Scientist: The target is a stress-response A/B barrel domain-containing protein from Hypocreomycetidae: MPYFTIVVPTISEENKDRFLEAWPTLKEELKSQPGVAGVSAGPVVAENGAAATEFKFVQCIAFKTEEDFETFQASAWAKERKERYNERVGGEPTSGRFEVSQFPEGASHKAFTQFSSIVIEDKSKHPEVRKAWMSLVDALGKETWGGVSVGDGPTVGLGLVGWDSLEEAQAAYQDPKAQAALAEYKSLGQHKNLMVQLQ

The starting binder is a nanobody: QVQLVESGGALVQPGGSLRLSCAASGFSVQNYNMRWYRQAPGKEREWVAGIDTIIQLVKYEDSVKGRFTISRDDARNTVYLQMNSLKPEDTAVYYCAKASGSGSRGPADYWGQGTQVTVSS

This is the structural model for those sequences.
Amino acid sequence: MPYFTIVVPTISEENKDRFLEAWPTLKEELKSQPGVAGVSAGPVVAENGAAATEFKFVQCIAFKTEEDFETFQASAWAKERKERYNERVGGEPTSGRFEVSQFPEGASHKAFTQFSSIVIEDKSKHPEVRKAWMSLVDALGKETWGGVSVGDGPTVGLGLVGWDSLEEAQAAYQDPKAQAALAEYKSLGQHKNLMVQLQ
Amino acid sequence: QVQLVESGGALVQPGGSLRLSCAASGFSVQNYNMRWYRQAPGKEREWVAGIDTIIQLVKYEDSVKGRFTISRDDARNTVYLQMNSLKPEDTAVYYCAKASGSGSRGPADYWGQGTQVTVSS
């Protein structure tokens, strides 16, 4: 089962440009680590349809198996990066692990990626949530990939959609069928929508 | 202009339940990482729970896992901490916080005034 980790480090506005300048080198280092099957990352440009209010940078790390993830976690590079982050920030970054049906990198080469998350407190609702998500994506005329979170907390369903432009997404969501499908999807749990400029 | 107002603290018996509320103004809770901290008498303030803004994952300090639940209500611009199976060790002033970064744990920009929770046997 393909395995997908999302990491969102804390980066101050003061350090934004320095981070962005360094990121291409860090990305190649990360891609070279044992177990890593792919890396995509980029800034959040919108949250729930509104322009992002502070700098946020999403890192998506793909693994072919859980064992590959564990190999990466045990690497000297990963341990050093985690220690450095803790020293600088005093904690851990936002992170989540997802089981997915296919690798996102192989499924999308779009300028923007929509991340739609929904909190599912009742596991018996997972099939209904999936159906509502697929109905929305169909109404948008798009393809999707994604999965469900792995871990101790409430299950988070994650759906990803690629867009060529923000204008394309905006236009697609004006369709009354898409609006109705979105309303149904949102009624099933606490929803959050992001637009990320992944590379 | 940012304000966080906690409420719902009370005196309860061990094994009891409370729900704390954190009403926010001056920003939208859905756009920021929100956290609960607590401070027991004579101790440093400690992180209890957090909910991230990016992918909505929640995290809990180990001693409260399975007993406490953080949630938010975007329509009311409010964050909650549902506390079940309360123990005397949970006695503290509980603070809501708005985080400056994207992490579920770490430094915070703004704090509320706190609400007192007392678990007395």
């Amino acid at each position: 089962m393909p395995y997908f980790t999302i990491v969102v480090p804390t980066i101050s506005e003061e350090n934004k440009d320095r981070f962005l300048e360094a990121w291409p080198t860090l990305k190649e280092e990360l891609k070279s680590q044992p177990g890593v099957a792919g890396v995509s990352a980029g800034p959040v440009v919108a949250e729930n349809g509104a322009a992002a209010t502070e700098f946020k940078f999403v890192q998506c790390i793909a693994f072919k198996t859980e064992e590959d993830f564990e190999t990466f976690q045990a690497s000297a590079w990963a341990k050093e990066r985690k220690e450095r982050y803790n020293e600088r920030v005093g904690g851990e970054p936002t992170s989540g692990r997802f089981e997915v049906s296919q690798f996102p990198e192989g499924a999308s080469h779009k300028a923007f990626t929509q991340f739609s998350s929904i909190v599912i407190e009742d596991k018996s609702k997972h099939p209904e949530v999936r159906k509502a998500w697929m109905s929305l994506v169909d109404a948008l005329g798009k393809e999707t990939w994604g999965g469900v979170s792995v871990g101790d907390g409430p299950t988070v369903g994650l759906g990803l959609v690629g867009w060529d432009s923000l204008e394309e997404a905006q236009a697609a969501y004006q369709d009354p069928k898409a609006q109705a499908a979105l309303a149904e999807y949102k009624s099933l749990g606490q929803h959050k929508n992001l637009m990320v400029q992944l590379q | 202009q940012v304000q966080l107002v906690e409420s719902g603290g009370a005196l309860v018996q061990p094994g009891g339940s409370l729900r704390l509320s954190c009403a926010a103004s001056g920003f939208s809770v859905q756009n920021y990482n929100m956290r609960w901290y607590r401070q027991a008498p004579g101790k440093e303030r400690e992180w209890v729970a957090g909910i991230d803004t990016i992918i909505q994952l929640v995290k809990y300090e180990d001693s409260v896992k399975g007993r406490f639940t953080i949630s938010r209500d975007d329509a009311r611009n409010t964050v909650y901490l549902q506390m079940n199976s309360l123990k005397p060790e949970d006695t503290a002033v509980y603070y809501c916080a708005k985080a400056s970064g994207s992490g579920s744990r770490g430094p915070a920009d703004y704090w509320g005034q706190g609400t007192q929770v007392t678990v007395s046997s």

Where does it sit?

Colleague: Mostly on the target's strands and nearby loops. Numbering runs sequentially along each chain, with no antibody scheme. In the binder's CDR2, Ile54, Ile55 and Leu57 cover a hydrophobic patch that includes target Ile6, Val8, Phe98 and Val156, while binder Gln56 reaches target Ser117 and Gln190. CDR1 meets target Asn48, Glu54, Lys56 and Lys192, and CDR3 lies near target Thr10 and Val89. All structures and binding outcomes here are computed predictions, not measurements.

Scientist: What does Gln56Tyr do in the first round?

Colleague: Predicted affinity falls sharply. Binder Gln56 hydrogen-bonds to the side chains and backbones of target Ser117 and Gln190, and rests against Val119 and Lys192. The tyrosine variant cannot be placed reliably, so I can only infer that the ring fits poorly. The starting design remains the parent, the best so far, on which each swap is made.

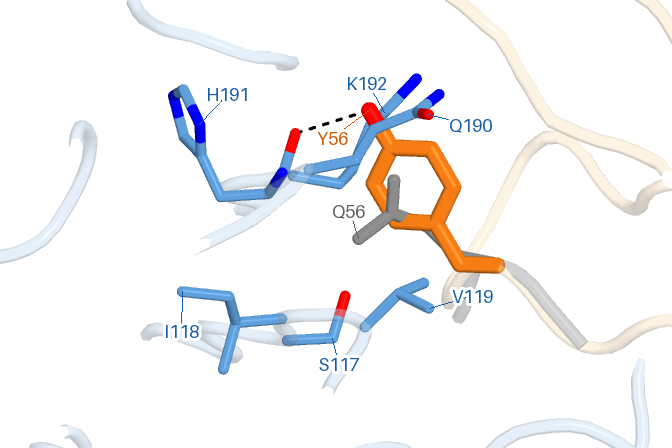
Gln56Tyr, with the old side chain in gray, the new one in orange and target residues, including Ser117 and Gln190, in blue. Each close-up shows one of several predicted models, with close polar atoms joined by dashes; the text follows the consensus of the predictions, so the two can differ.

Scientist: And a smaller ring, Gln56His?

Colleague: Again predicted affinity falls a long way. Histidine can donate and accept hydrogen bonds, but no dependable pose emerges to show it replacing glutamine's. Its rigid ring may be the wrong shape for this spot.

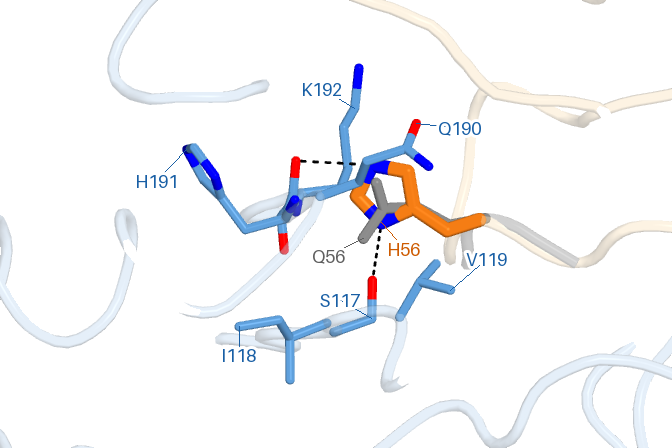
Gln56His beside target Ser117, Val119 and Gln190.

Scientist: What about Leu57Thr, next door?

Colleague: Predicted affinity holds about level, so the parent stays. Leucine lies against target Gly96 and Val156, whereas threonine only grazes Ser95, Ser149 and Val156. Binder Asn33 and Asp52 gain hydrogen bonds to target Thr94, while binder Ser102 loses one to target Pro9. The gains and losses may cancel.

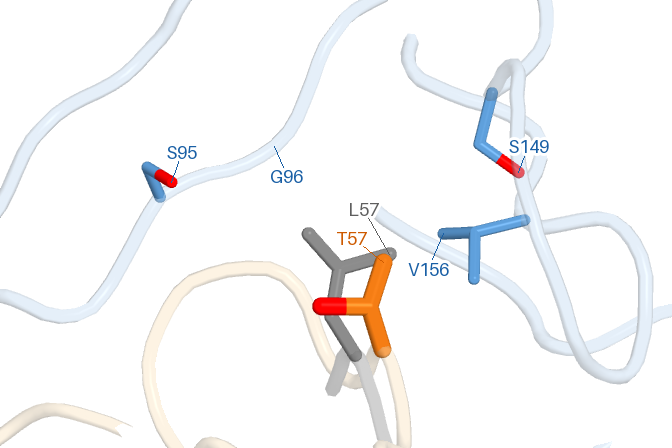
Leu57Thr with target Ser95, Gly96, Ser149 and Val156.

Scientist: How does Gln56Glu fare?

Colleague: It brings a steep fall in predicted affinity, with no trustworthy pose. Glutamate has nearly glutamine's shape, but carries a negative charge. Partly burying that charge beside target Val119 is probably costly, even with target Lys192 nearby.

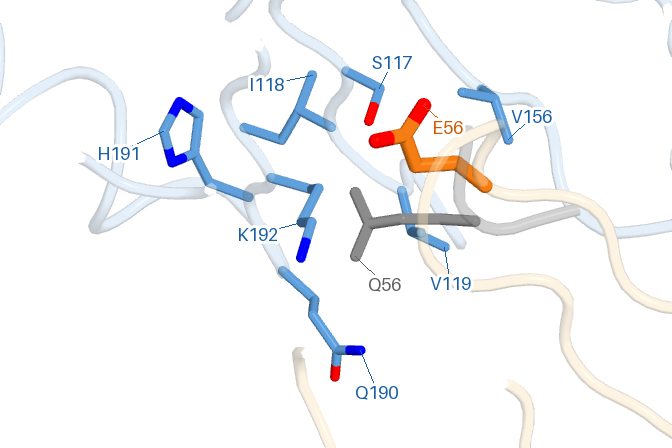
Gln56Glu laid onto the parent's pose, near target Ser117, Val119, Gln190 and Lys192.

Scientist: Over in CDR3, what comes of Gly101His?

Colleague: There is no real change in predicted affinity. Glycine hardly reaches target Thr10, and histidine settles against it, while binder Ser102 loses its hydrogen bond to the backbone of target Pro9. The added contact brings no net benefit, and the swap is left behind.

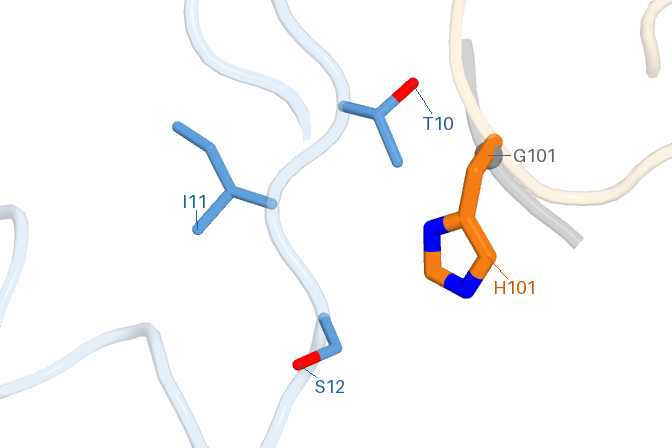
Gly101His near target Thr10, Ile11 and Ser12.

Scientist: And Thr53Gly, in CDR2?

Colleague: Predicted affinity rises greatly, making this the new parent. Threonine hydrogen-bonds to target Glu47 and Lys192 and leans on Lys56. Glycine makes just a backbone hydrogen bond to Lys192. Binder Ile54 also loses target Leu194, and binder Ser102 loses target Val8, so the contacts don't explain the gain. Perhaps glycine relieves crowding or permits a backbone turn that other residues find strained.

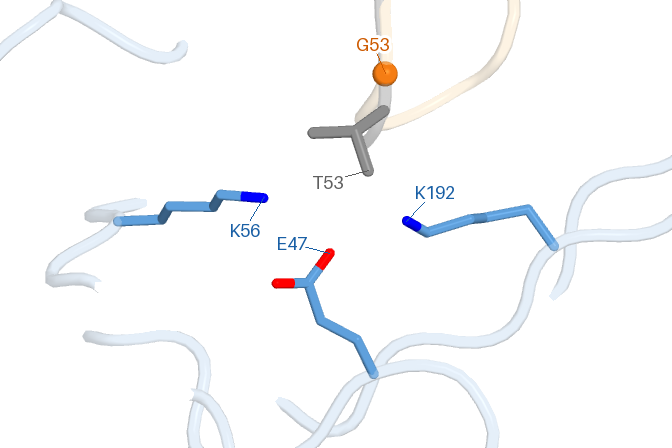
Thr53Gly with target Glu47, Lys56 and Lys192.

Scientist: What does Gly106Pro do to that parent?

Colleague: Predicted affinity falls. This CDR3 glycine brushes target Gly90, while proline makes no lasting contact, although binder Ile54 regains target Leu194. Proline restricts the backbone and may hold the loop in a less suitable shape, so Gly106 stays.

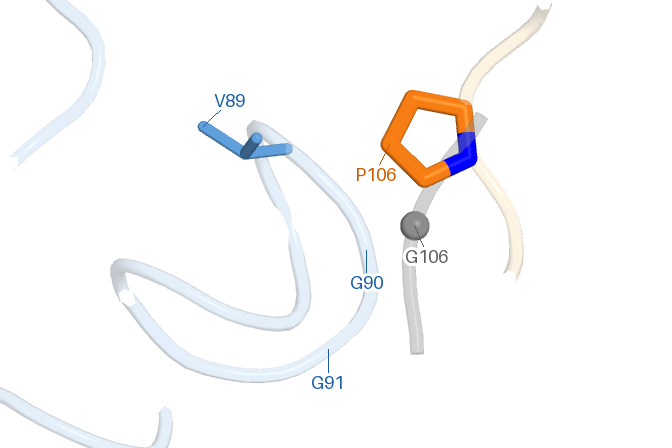
Gly106Pro alongside target Val89, Gly90 and Gly91.

Scientist: The next round combines Gln56Ser + Pro107Val. What happens?

Colleague: Together they make predicted affinity fall heavily. Serine loses glutamine's hydrogen bonds and only skims target Val119 and Val156. In CDR3, proline's contact with target Gly90 gives way to a faint one between valine and target Val89. The whole binder shifts, its Asn33 and Arg35 bonding to target Thr10 and its Trp47 meeting target Gly91. Lost are the links from binder Gln30, Leu57 and Lys65 to target Asn48, Val156 and Asp152, respectively. Serine may be too short for its site, but neither swap can be blamed alone.

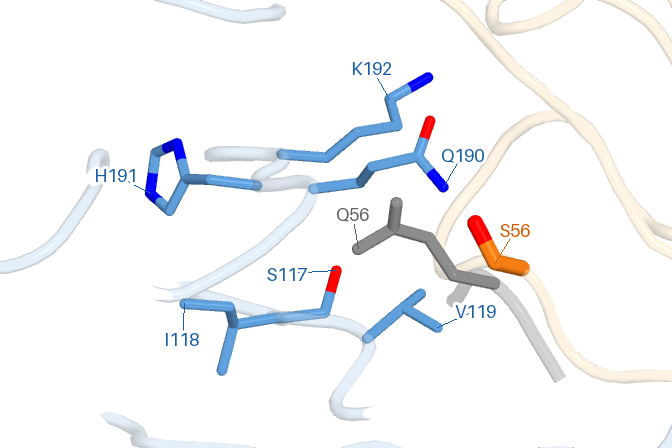
Gln56Ser among target Ser117, Val119, Gln190 and Lys192.

Scientist: What about Val58Ile?

Colleague: Predicted affinity rises, and the swap joins the parent. Both side chains sit against target Pro154 from the end of CDR2. Isoleucine keeps valine's branching and adds a carbon, so it plausibly fills the space beside that nonpolar ring more snugly.

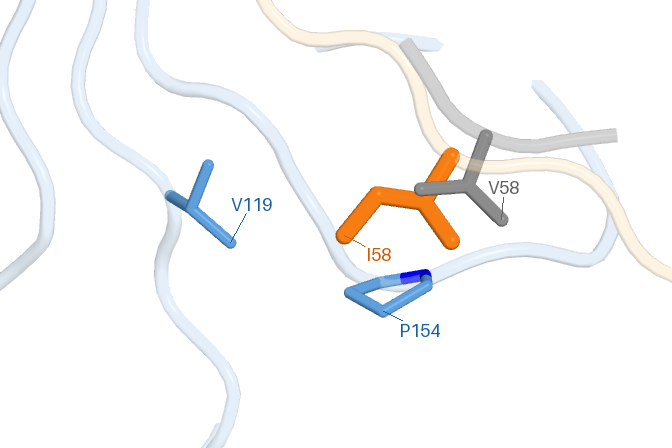
Val58Ile next to target Val119 and Pro154.

Scientist: How does Gly53Arg compare?

Colleague: The fall in predicted affinity is large. Arginine keeps the backbone bond to target Lys192 and adds a salt bridge to target Glu54, while binder Lys59 gains a bond to target Ser95. But in CDR1, Gln30 loses its hydrogen bond to target Asn48, and Asn31 loses those to target Lys56 and Lys192. The bulky side chain seems to disturb the neighbouring loop more than a salt bridge can repay.

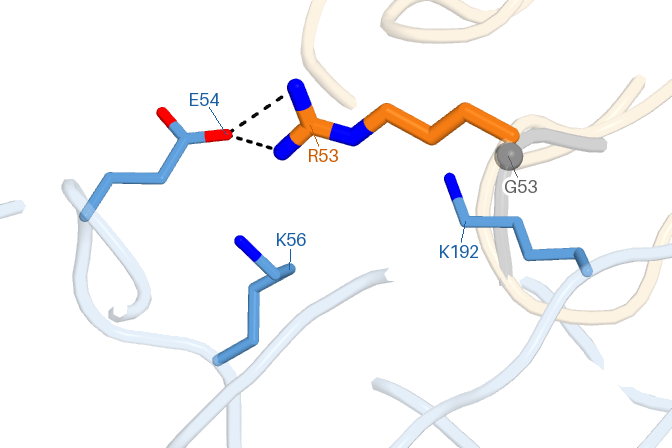
Gly53Arg with target Glu54, Lys56 and Lys192.

Scientist: And Ser102Ile, in CDR3?

Colleague: That makes predicted affinity fall, so serine stays. It lightly touches target Glu92, Pro93 and Thr94, whereas isoleucine presses on Thr94. Meanwhile binder Leu57 trades target Val156 for Ser95 and Phe98. A hydrophobic branch may suit this fairly polar edge poorly, though the contacts give no clear cause.

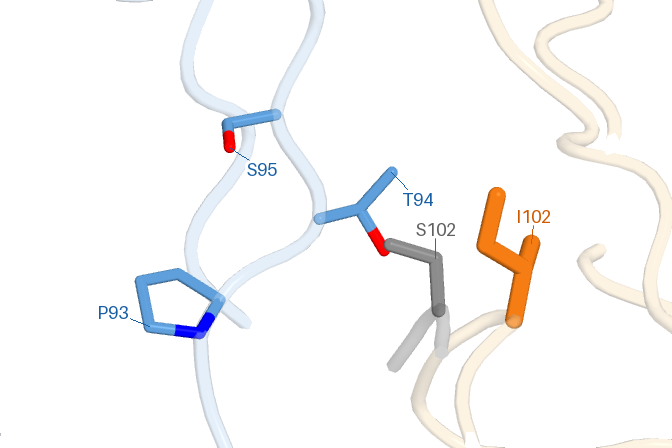
Ser102Ile beside target Pro93, Thr94 and Ser95.

Scientist: What is the result of Gln30Ser + Ile51Leu?

Colleague: A rise in predicted affinity, and both carry forward. In CDR1, serine preserves glutamine's hydrogen bonds to target Asn48 and Lys192. In CDR2, leucine, like isoleucine, scarcely meets target Gln190. The differences appear elsewhere: binder Gln56 and Arg72 gain contacts with target His191, and binder Ile58 reaches target Val119, though binder Leu57 loses target Val156. The loops may seat better, but I can't assign that to either swap.

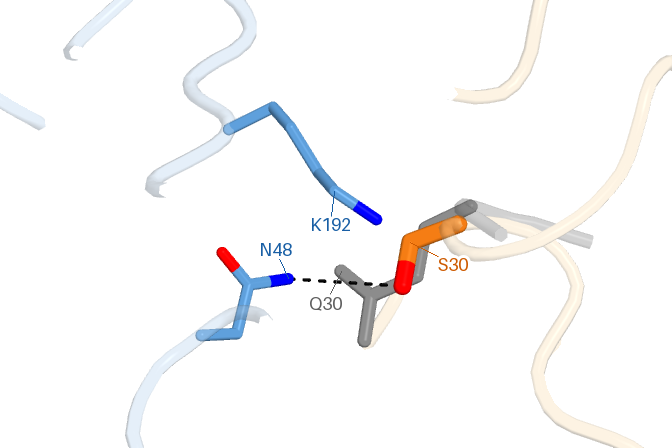
Gln30Ser with target Asn48 and Lys192.

Scientist: On this parent, what does Gly101Gln do?

Colleague: It leaves predicted affinity essentially unchanged and isn't kept. Glycine grazes target Thr10, and glutamine only grazes Thr10 and Thr94. Taken with the histidine result, this suggests a tolerant position that contributes little.

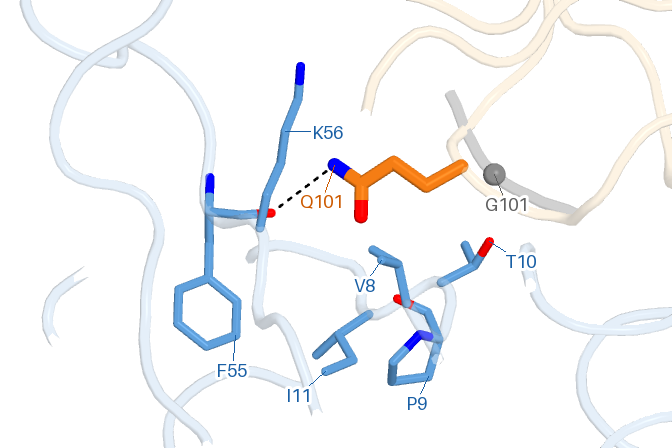
Gly101Gln near target Val8, Pro9, Thr10 and Lys56.

Scientist: And Asn31Tyr, in CDR1?

Colleague: Predicted affinity falls far below the parent's. Tyrosine keeps the contact with target Glu47 and the backbone bond to target Lys56, but lacks asparagine's hydrogen bond to target Lys192. Binder Ser30 also loses its bond to target Asn48, and binder Gln56 and Arg72 lose bonds to target Gln190, although binder Leu57 regains target Val156. The ring probably unsettles a closely fitted polar network.

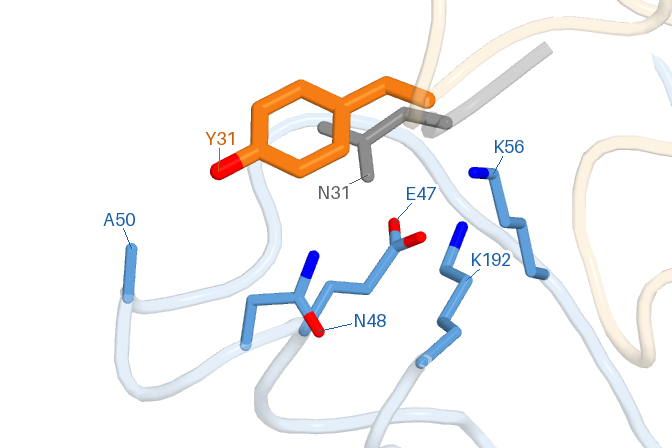
Asn31Tyr among target Glu47, Asn48, Lys56 and Lys192.

Scientist: What about Gly53Asp?

Colleague: Here predicted affinity falls steeply. Glycine's backbone bonds to target Lys192, and an acid might seem a natural partner for that lysine, but the variant has no reliable pose. Since threonine, arginine and aspartate all trail glycine badly, space or backbone shape likely matters more than charge.

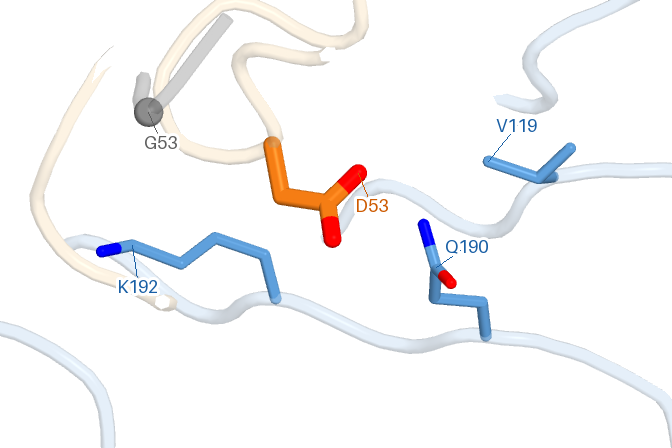
Gly53Asp laid onto the parent's pose, with target Val119, Gln190 and Lys192.

Scientist: How does Gln56His behave on the current parent?

Colleague: Predicted affinity falls, though less severely than it does on the starting design. Histidine rests against target Val119 and Gln190 but makes none of glutamine's hydrogen bonds and loses the packing with His191 and Lys192. Binder Ile55 gains a backbone bond to target Ser117 and binder Leu57 regains target Val156, while binder Arg72 stops leaning on target Gln190. This parent may be better able to absorb an awkward ring.

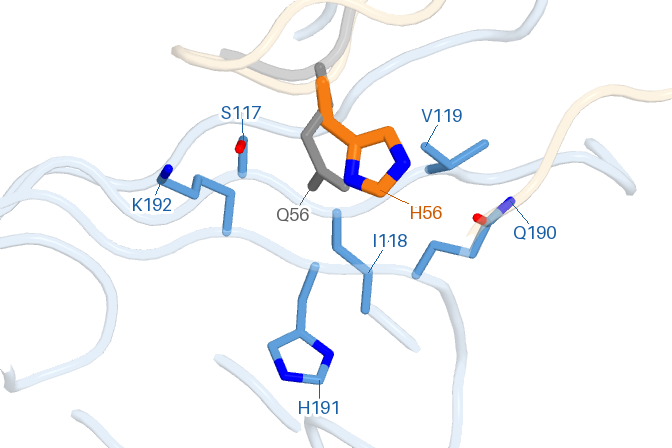
Gln56His with target Ser117, Val119, Gln190 and His191.

Scientist: And Gln56Leu?

Colleague: Predicted affinity is about the same, so the parent keeps glutamine. Leucine gives up the hydrogen bonds, and binder Arg72 again loses its packing with target Gln190. Yet leucine nestles against target Ser117, Val119, His191 and Lys192. I infer that, at least in this parent, a neutral side chain of suitable size and shape can do without those bonds.

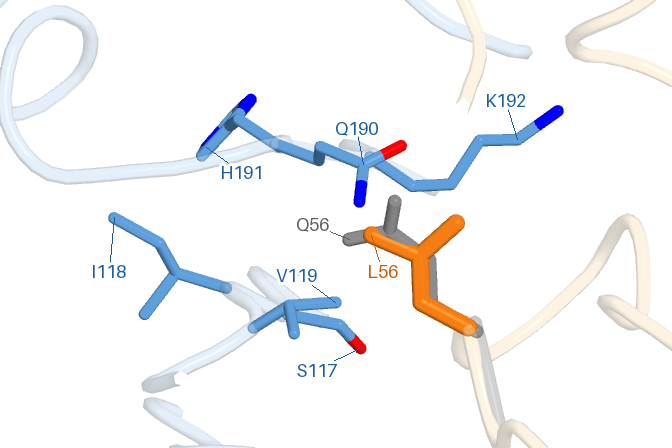
Gln56Leu with target Ser117, Val119, His191 and Lys192.

Scientist: Which design ranks best overall?

Colleague: The one carrying Gln30Ser + Ile51Leu + Thr53Gly + Val58Ile. Its predicted affinity is far above the starting design's, and its interface is modelled with confidence. Its sequence is: QVQLVESGGALVQPGGSLRLSCAASGFSVSNYNMRWYRQAPGKEREWVAGLDGIIQLIKYEDSVKGRFTISRDDARNTVYLQMNSLKPEDTAVYYCAKASGSGSRGPADYWGQGTQVTVSS

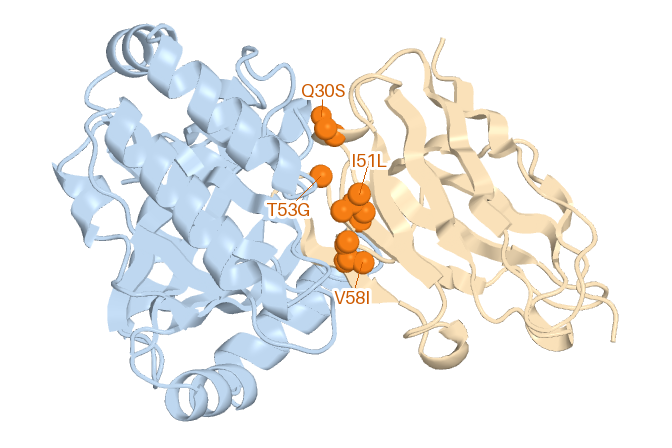
The whole final complex, with the target in pale blue, the binder in pale orange and the side chains that differ from the start as orange spheres.

Scientist: So what does this target want from a binder?

Colleague: The predictions favor an interface centred on CDR2, with hydrophobic side chains on the target's nonpolar surface: binder Ile54 on target Val8, Ile55 on target Ile6 and Phe98, and Ile58 on target Val119 and Pro154. They favor glycine at binder position 53 and a neutral, medium-sized, nonaromatic residue at 56, either glutamine or leucine.

Around that core, they favor small polar residues in CDR1, with Asn31 bonding to target Lys192 and Ser30 to target Asn48, though serine's advantage is seen only together with binder Leu51. The framework adds Lys65 against target Asp152 and Arg72 against target Gln190 and His191. Those positions, like 54 and 55, are never varied, so their roles rest on modelled contacts alone.

Binder positions 57 and 101 tolerate the swaps tried. The changes to avoid are a side chain at 53, a ring or negative charge at 56, tyrosine at 31, isoleucine at 102 and proline at 106. Throughout, the predictions seem to favor a good fit that preserves neighbouring interactions over simply adding contacts.